# Shaping a minibinder against a PucR helix-turn-helix domain

A tryptophan sits in the middle of this binding site, on a helix lined with leucines and flanked by aspartates. The target is a PucR C-terminal helix-turn-helix domain-containing protein from Arthrobacter, and the binder is an 88-residue minibinder with three helices. All structures and binding effects here are computed, not measured.

Target sequence: MDGRDDIAGILAHDAEQQTDYLVTLRSYLATSGSTSAMAAGLHVHNNTVRYRLACLGKDFCIDLVDPQTRLWLWLRITTMDLAPKATAGLVIH

Starting binder: SVYAEIGKELDKGGKKVSKARRERHEAKNDEKKRKKYTIKIQKVYISSREFIIKLLAKRLEDPKKKEIYEKAEENRKLSKERIKEILN

This is the structural model for those sequences.
């Protein structure tokens, strides 16, 4: 994890541990950090949201309250979502 | 695709930002080192945004590309201001 990019690390963690950290991060950015709105949209308890956000910040050294960090993550996630997806090692598009 | 090109550039920047964040965390109370690593992060933000801005400047008729362009300009401006504040 220590030499891995934060987005790559979050994706790997979700795949390996069956967690929803990327979905949680998307929700965080979309709701401008409202934990109650996140909890409602993700169908989990507020404490689960707070726990996931704390783990993200600690494990990946991400300061989620920093507006520049949020803009950086938004740009990365948005462009990742819009890029062609690979299928069996092939790039479609 | 334009998004794949942006993604590759942001992935390169992401490794640098993640490394600098960990180094800054490990610097604990050494404010000179913490400022050094914060500036490194801001420089990656500037160069990555300059790449996006240059690539998307001819494609602003697409609403999503325009949104990304504008966010990149906002982030670049904030990064330049923050470096000036740190060096002040």
């Amino acid at each position: 994890m220590d030499g891995r990019d934060d987005i790559a690390g979050i994706l790997a963690h979700d795949a390996e541990q069956q967690t929803d950290y990327l979905v949680t991060l998307r929700s965080y950015l979309a709701t401008s950090g409202s934990t109650s709105a996140m909890a409602a949209g993700l169908h989990v308890h507020n404490n689960t949201v707070r726990y996931r956000l704390a783990c993200l910040g600690k494990d990946f050294c991400i300061d989620l309250v920093d507006p520049q960090t949020r803009l950086w993550l938004w740009l990365r996630i948005t462009t990742m979502d819009l890029a062609p997806k690979a299928t069996a090692g092939l790039v479609i598009h | 695709s334009v998004y794949a090109e942006i993604g590759k550039e942001l992935d390169k920047g992401g490794k640098k930002v993640s490394k600098a964040r960990r180094e800054r965390h490990e610097a604990k109370n050494d404010e000179k080192k913490r400022k050094k690593y914060t500036i490194k992060i801001q420089k990656v933000y500037i160069s990555s945004r300059e790449f996006i801005i240059k690539l998307l400047a001819k494609r602003l008729e697409d609403p999503k590309k325009k949104e990304i362009y504008e966010k990149a300009e906002e982030n670049r401006k904030l990064s330049k201001e923050r470096i000036k504040e740190i060096l002040n």

That tryptophan, target Trp72, initially touches binder Leu10 and Val17 on helix 1 and Tyr45 and Arg49 on helix 2. Binder helix 3 runs past target Gln68, Leu71 and Trp74. Each design makes substitutions in the best binder so far, called the parent, and is compared with it.

## Helix 1 beside target Asp6

What happens when p.Arg21Ile puts a hydrophobic side chain on helix 1? It is predicted to impair binding. Binder Arg21 forms a salt bridge with target Asp6 and rests against Cys61 and Ile62, whereas the shorter isoleucine finds no steady partner. Binder Val17 and His25 lose their contacts too, so lost reach may matter.

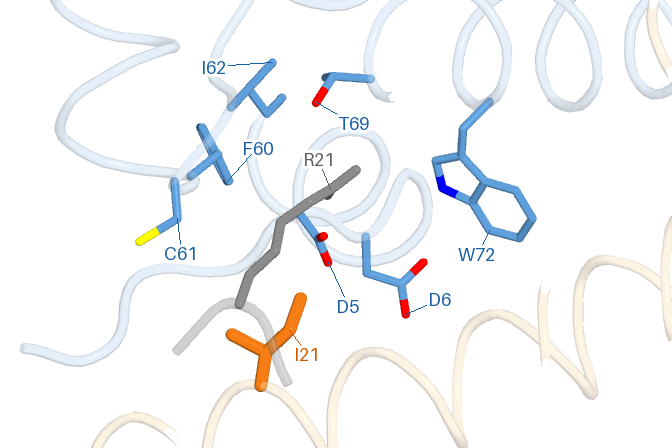
The p.Arg21Ile substitution, with the old side chain gray, the new one orange, and target residues including Asp6, Cys61 and Ile62 blue. Each close-up shows one of several predicted models, with close polar atoms joined by dashes; the text counts only contacts that most of the models share.

## Along the target's tryptophan-bearing helix

What comes of adding aromatic rings with p.Gly7Tyr on helix 1 and p.Ile68Phe and p.Leu78Phe on helix 3? Predicted binding is essentially unchanged, and the parent stays. Binder Tyr7 reaches target Thr79, Met80, Thr87 and Ala88, Phe68 adds target Leu75, Thr79 and Leu82, and Phe78 still meets target Gln68. However, binder Arg49 leaves target Trp72 and Leu75, possibly offsetting those gains.

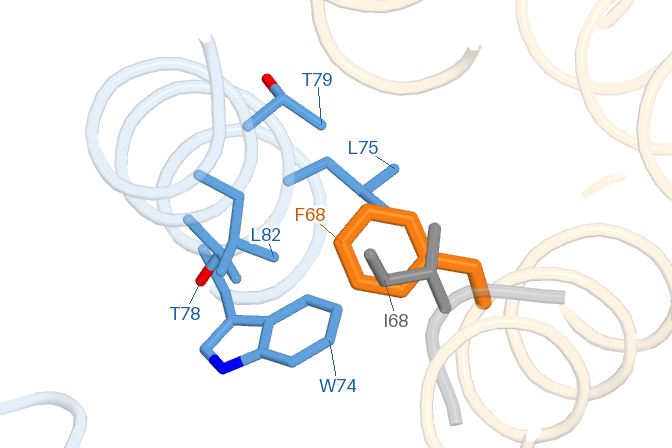
The p.Ile68Phe substitution beside target Trp74, Leu75, Thr78, Thr79 and Leu82.

How does a design fare with p.Arg22Lys, p.Tyr45Leu and p.Leu78Lys, one on each helix? The combination is predicted to destabilize the complex. Binder Lys22 keeps target Cys61, and Leu45 keeps target Gln68 and Trp72, but Lys78 only grazes the target Gln68 that leucine lay against. Binder Ser18 also loses its hydrogen bond to the backbone of target Asp6. No single substitution can take the blame.

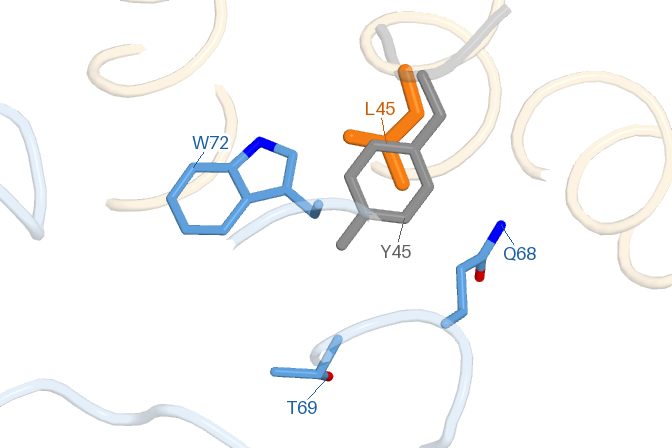
The p.Tyr45Leu substitution near target Gln68, Thr69 and Trp72.

What does p.Tyr45Ile on helix 2 do by itself? It is predicted to leave binding about the same and is not kept. The tyrosine lies against target Gln68 and Trp72, while isoleucine merely brushes Gln68. The ring therefore seems dispensable in this parent, despite its aromatic neighbor on the target.

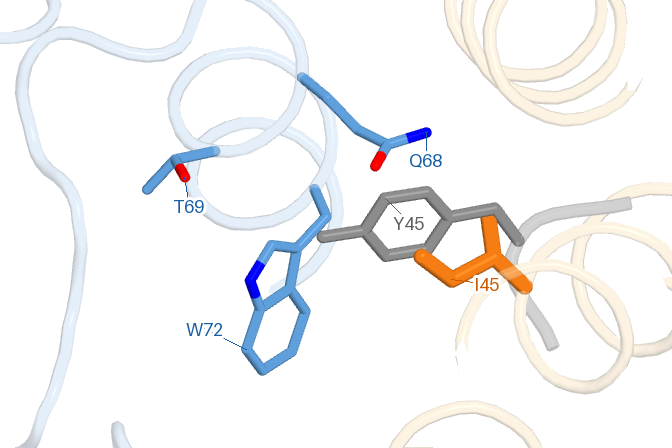
The p.Tyr45Ile substitution near target Gln68, Thr69 and Trp72.

What if helix 2 receives p.Gln42Glu, p.Ser47Lys and p.Arg49Phe together? This design is predicted to improve binding and becomes the parent. Binder Phe49 rests on target Leu75, where arginine touched both Trp72 and Leu75, and binder Ser48 now meets target Trp72. Binder Glu42 gives up glutamine's hydrogen bond to target Gln68, and position 47 has no steady contact before or after. An uncharged ring plausibly suits this hydrophobic patch better than arginine, though its contribution is not isolated.

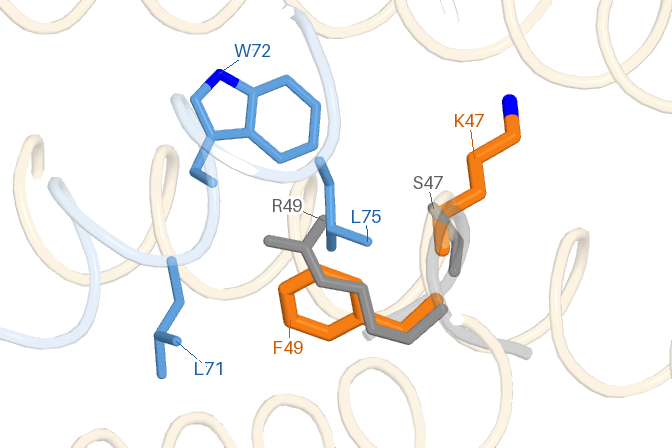
The p.Arg49Phe and p.Ser47Lys substitutions, with target Leu71, Trp72 and Leu75.

## Around target Asp66 and Asp6

How does the interface respond to a charge reversal on helix 3, p.Arg82Glu? The predicted effect is neutral, so the parent is retained. Arginine forms a salt bridge with target Asp66 and touches Gln68, while glutamate holds neither. New contacts may compensate: binder Lys15 reaches target Gly3 and Arg4, and binder Glu42 hydrogen-bonds to target Gln68.

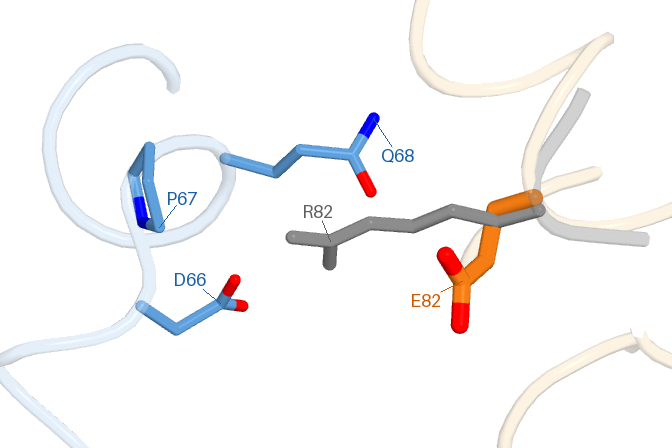
The p.Arg82Glu substitution opposite target Asp66, Pro67 and Gln68.

And what of p.Arg21Lys, which preserves the charge on helix 1? Binding is predicted to be impaired. Lysine keeps the salt bridge to target Asp6 but loses arginine's packing against Cys61 and Ile62, and binder Val17, Ser18 and His25 also shed contacts. A positive charge alone is apparently not enough here.

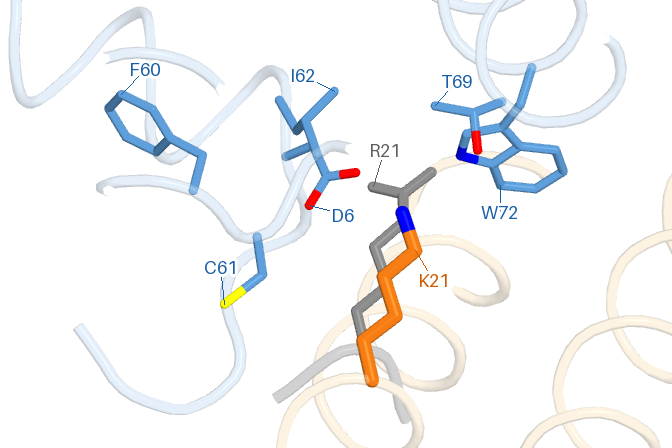
The p.Arg21Lys substitution with target Asp6, Cys61 and Ile62.

## The face of helix 3

What follows when p.Ala72Val enlarges a small side chain on helix 3? The substitution is predicted to stabilize the complex and is carried forward. Alanine has no steady target contact, but valine reaches target Leu75, with no other contact changing. Its extra methyl groups probably fill a small hydrophobic gap.

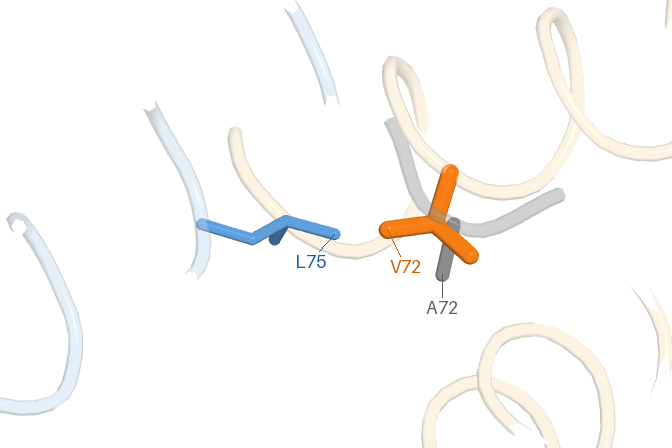
The p.Ala72Val substitution beside target Leu75.

What does an added methyl group do further along the helix, in p.Ser79Thr? Binding is predicted to stay much as it is, and serine remains. Serine's hydrogen bond to target Gln68 gives way to a glancing contact, and binder Asn75 also lets go of that glutamine. Binder Arg82 gains a hydrogen bond to it, which may balance the exchange.

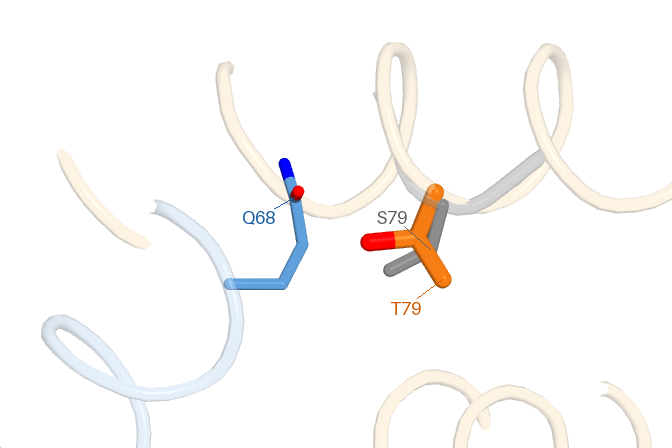
The p.Ser79Thr substitution beside target Gln68.

Does swapping isomers with p.Ile68Leu make a difference? It is predicted to impair binding. Either side chain touches target Trp74, but with leucine, binder Lys64 loses target Leu82 and binder Glu67 loses target Trp74. Moving the branch point may alter how this stretch of helix 3 sits.

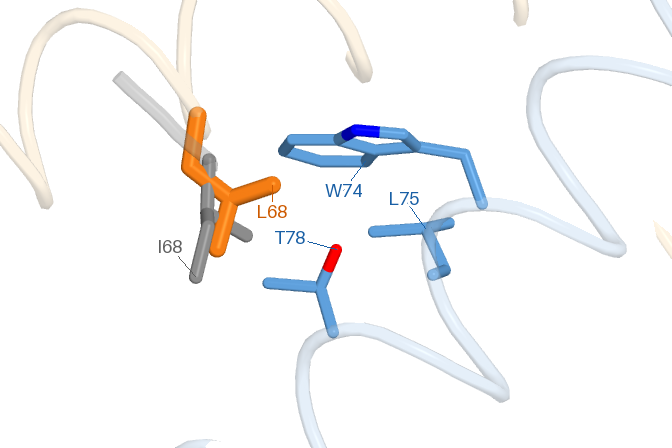
The p.Ile68Leu substitution with target Trp74, Leu75 and Thr78.

## The acidic flanks

What happens when p.Arg21Glu reverses the charge on helix 1? It is predicted to improve binding, giving a new parent. Arginine's salt bridge to target Asp6 and its packing with Cys61 and Ile62 disappear, leaving glutamate close to the like-charged Asp6. Binder Arg22 picks up target Cys61, but the contacts do not really explain the gain.

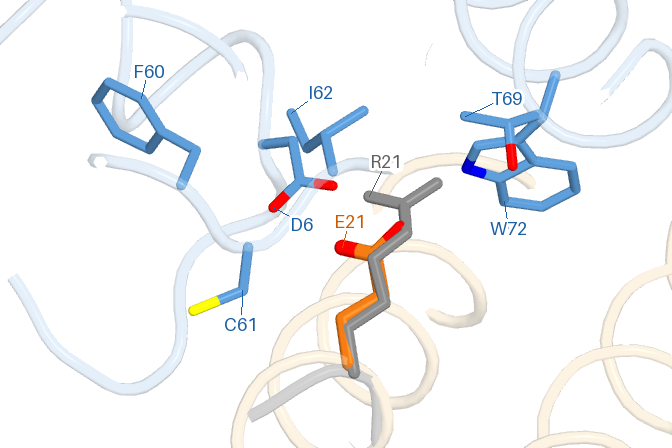
The p.Arg21Glu substitution with target Asp6, Cys61 and Ile62.

How does a branched hydrocarbon fare on helix 3, with p.Arg82Ile? The design is predicted to destabilize the complex. Isoleucine still touches target Gln68 but cannot form the salt bridge to Asp66. Since glutamate is tolerated here in an earlier parent, the cost may come from placing a nonpolar group in polar surroundings more than from losing the bridge.

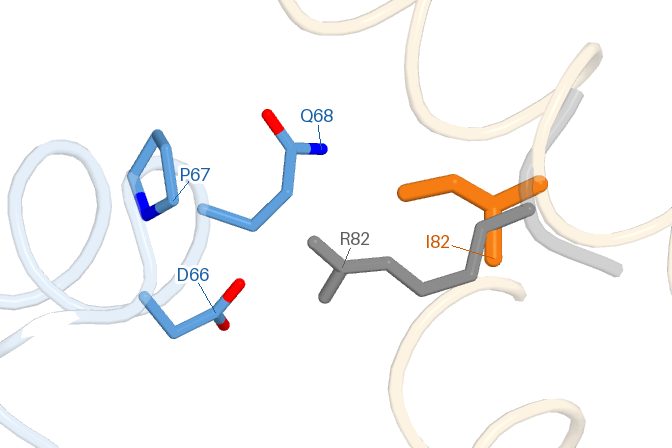
The p.Arg82Ile substitution opposite target Asp66, Pro67 and Gln68.

What about the longer, more flexible side chain of p.Arg82Met? This too is predicted to impair binding. Methionine loses the bridge to target Asp66 and hardly reaches Gln68, while binder Lys15 leaves target Gly3 and Arg4. Resembling arginine's flexible stem seems insufficient without a polar tip.

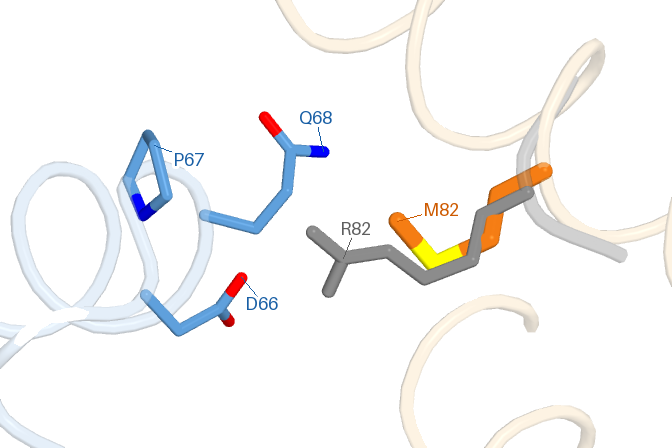
The p.Arg82Met substitution opposite target Asp66, Pro67 and Gln68.

## The hydrophobic center and its rim

What is the effect of p.Leu10Ile on helix 1? It is predicted to impair binding severely. Both isomers contact target Trp72, Leu75 and Arg76, so the immediate partners do not explain the drop. Elsewhere, binder Val17 loses target Trp72 and Ser18 loses target Asp5, while helix 3 gains contacts around target Gln68. Branching next to the backbone may shift the whole binder.

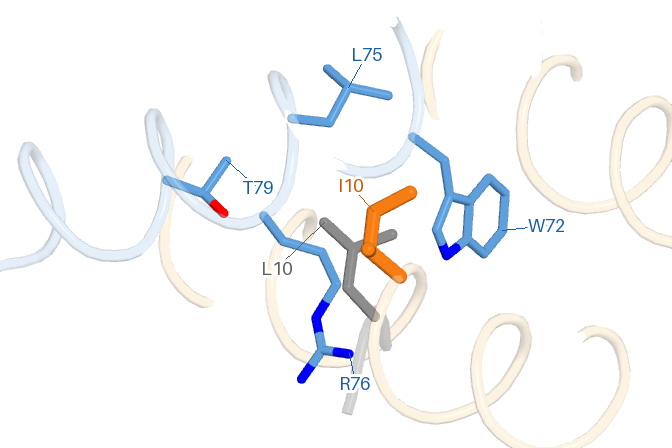
The p.Leu10Ile substitution among target Trp72, Leu75, Arg76 and Thr79.

How does leucine behave at the rim, in p.Arg82Leu? It is predicted to destabilize the complex. Arginine's contacts with target Asp66 and Gln68 vanish, leucine makes no lasting ones, and binder Ile52 leaves target Leu75. This again suggests that position 82 prefers a polar side chain.

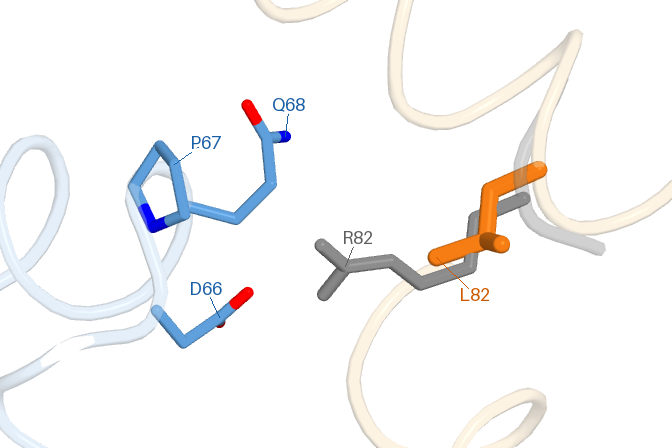
The p.Arg82Leu substitution opposite target Asp66, Pro67 and Gln68.

What results from combining p.Glu21Asp on helix 1 with p.Val72Thr and p.Ser79Asn on helix 3? The design is predicted to destabilize the complex greatly. The shorter binder Asp21 no longer approaches target Asp6, Thr72 only skims target Leu75, and Asn79 preserves the hydrogen bond to target Gln68. Trading a valine methyl for a hydroxyl may spoil hydrophobic packing, but binder Lys15 and Val17 lose contacts too, and the causes cannot be separated.

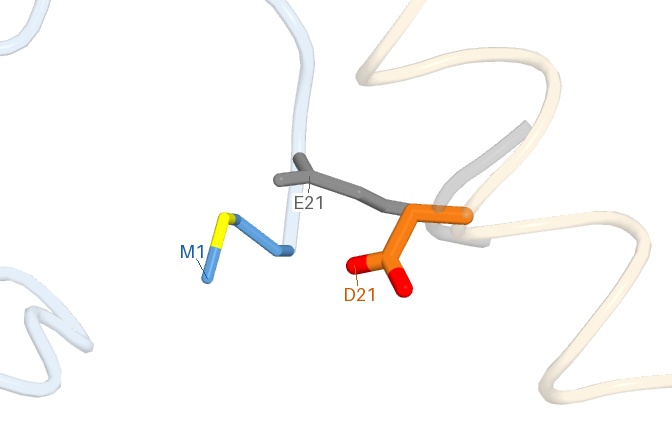
The p.Glu21Asp substitution, with the old binder overlaid on the new pose and target Met1 drawn.

How do p.Glu42Arg and p.Tyr45His on helix 2 work with p.Asn75Tyr on helix 3? Together they are predicted to impair binding. Binder Arg42 turns a like-charge pairing with target Asp66 into a salt bridge, and His45 keeps target Gln68 and Trp72. Binder Tyr75 adds target Pro67 to its contacts with Gln68 and Leu71, but loses a backbone hydrogen bond to Gln68. That loss, or binder Ile52 leaving target Leu75, may outweigh the new bridge.

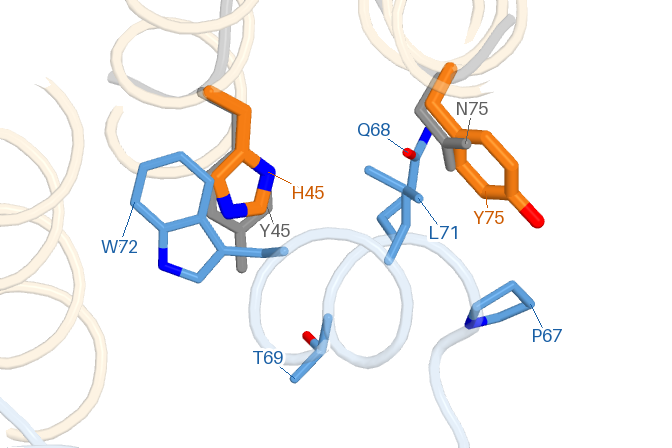
The p.Asn75Tyr and p.Tyr45His substitutions with target Pro67, Gln68, Leu71 and Trp72.

## The whole interface

The best design carries p.Arg21Glu, p.Gln42Glu, p.Ser47Lys, p.Arg49Phe and p.Ala72Val. Together they are predicted to improve binding greatly over the start, and the interface is modelled with confidence.

Final binder: SVYAEIGKELDKGGKKVSKAERERHEAKNDEKKRKKYTIKIEKVYIKSFEFIIKLLAKRLEDPKKKEIYEKVEENRKLSKERIKEILN

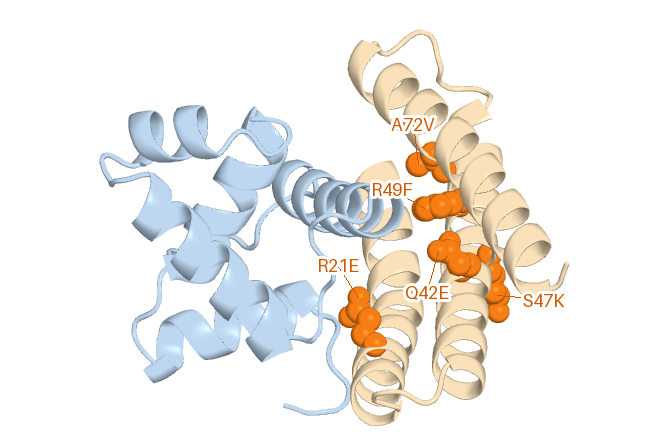
The final complex, with the target pale blue, the binder pale orange and side chains that differ from the start as orange spheres.

The predictions favor closely fitted hydrophobic side chains around target Trp72 and Leu75: binder Leu10, Val72 and Phe49, the last supported only as part of a group. Binder Ile68 covers neighboring target Trp74. Shape matters, so avoid isoleucine at binder position 10 and leucine at 68. Extra aromatic bulk brings no automatic gain, and the ring at 45 appears optional.

At the rim, the predictions favor polar side chains. Binder Asn75 and Ser79 hydrogen-bond to target Gln68, and binder position 82 accepts arginine or glutamate but disfavors isoleucine, methionine and leucine. At binder position 21, glutamate is preferred to arginine, lysine or isoleucine despite nearby target Asp6, so avoid choosing residues for this target by charge pairing alone.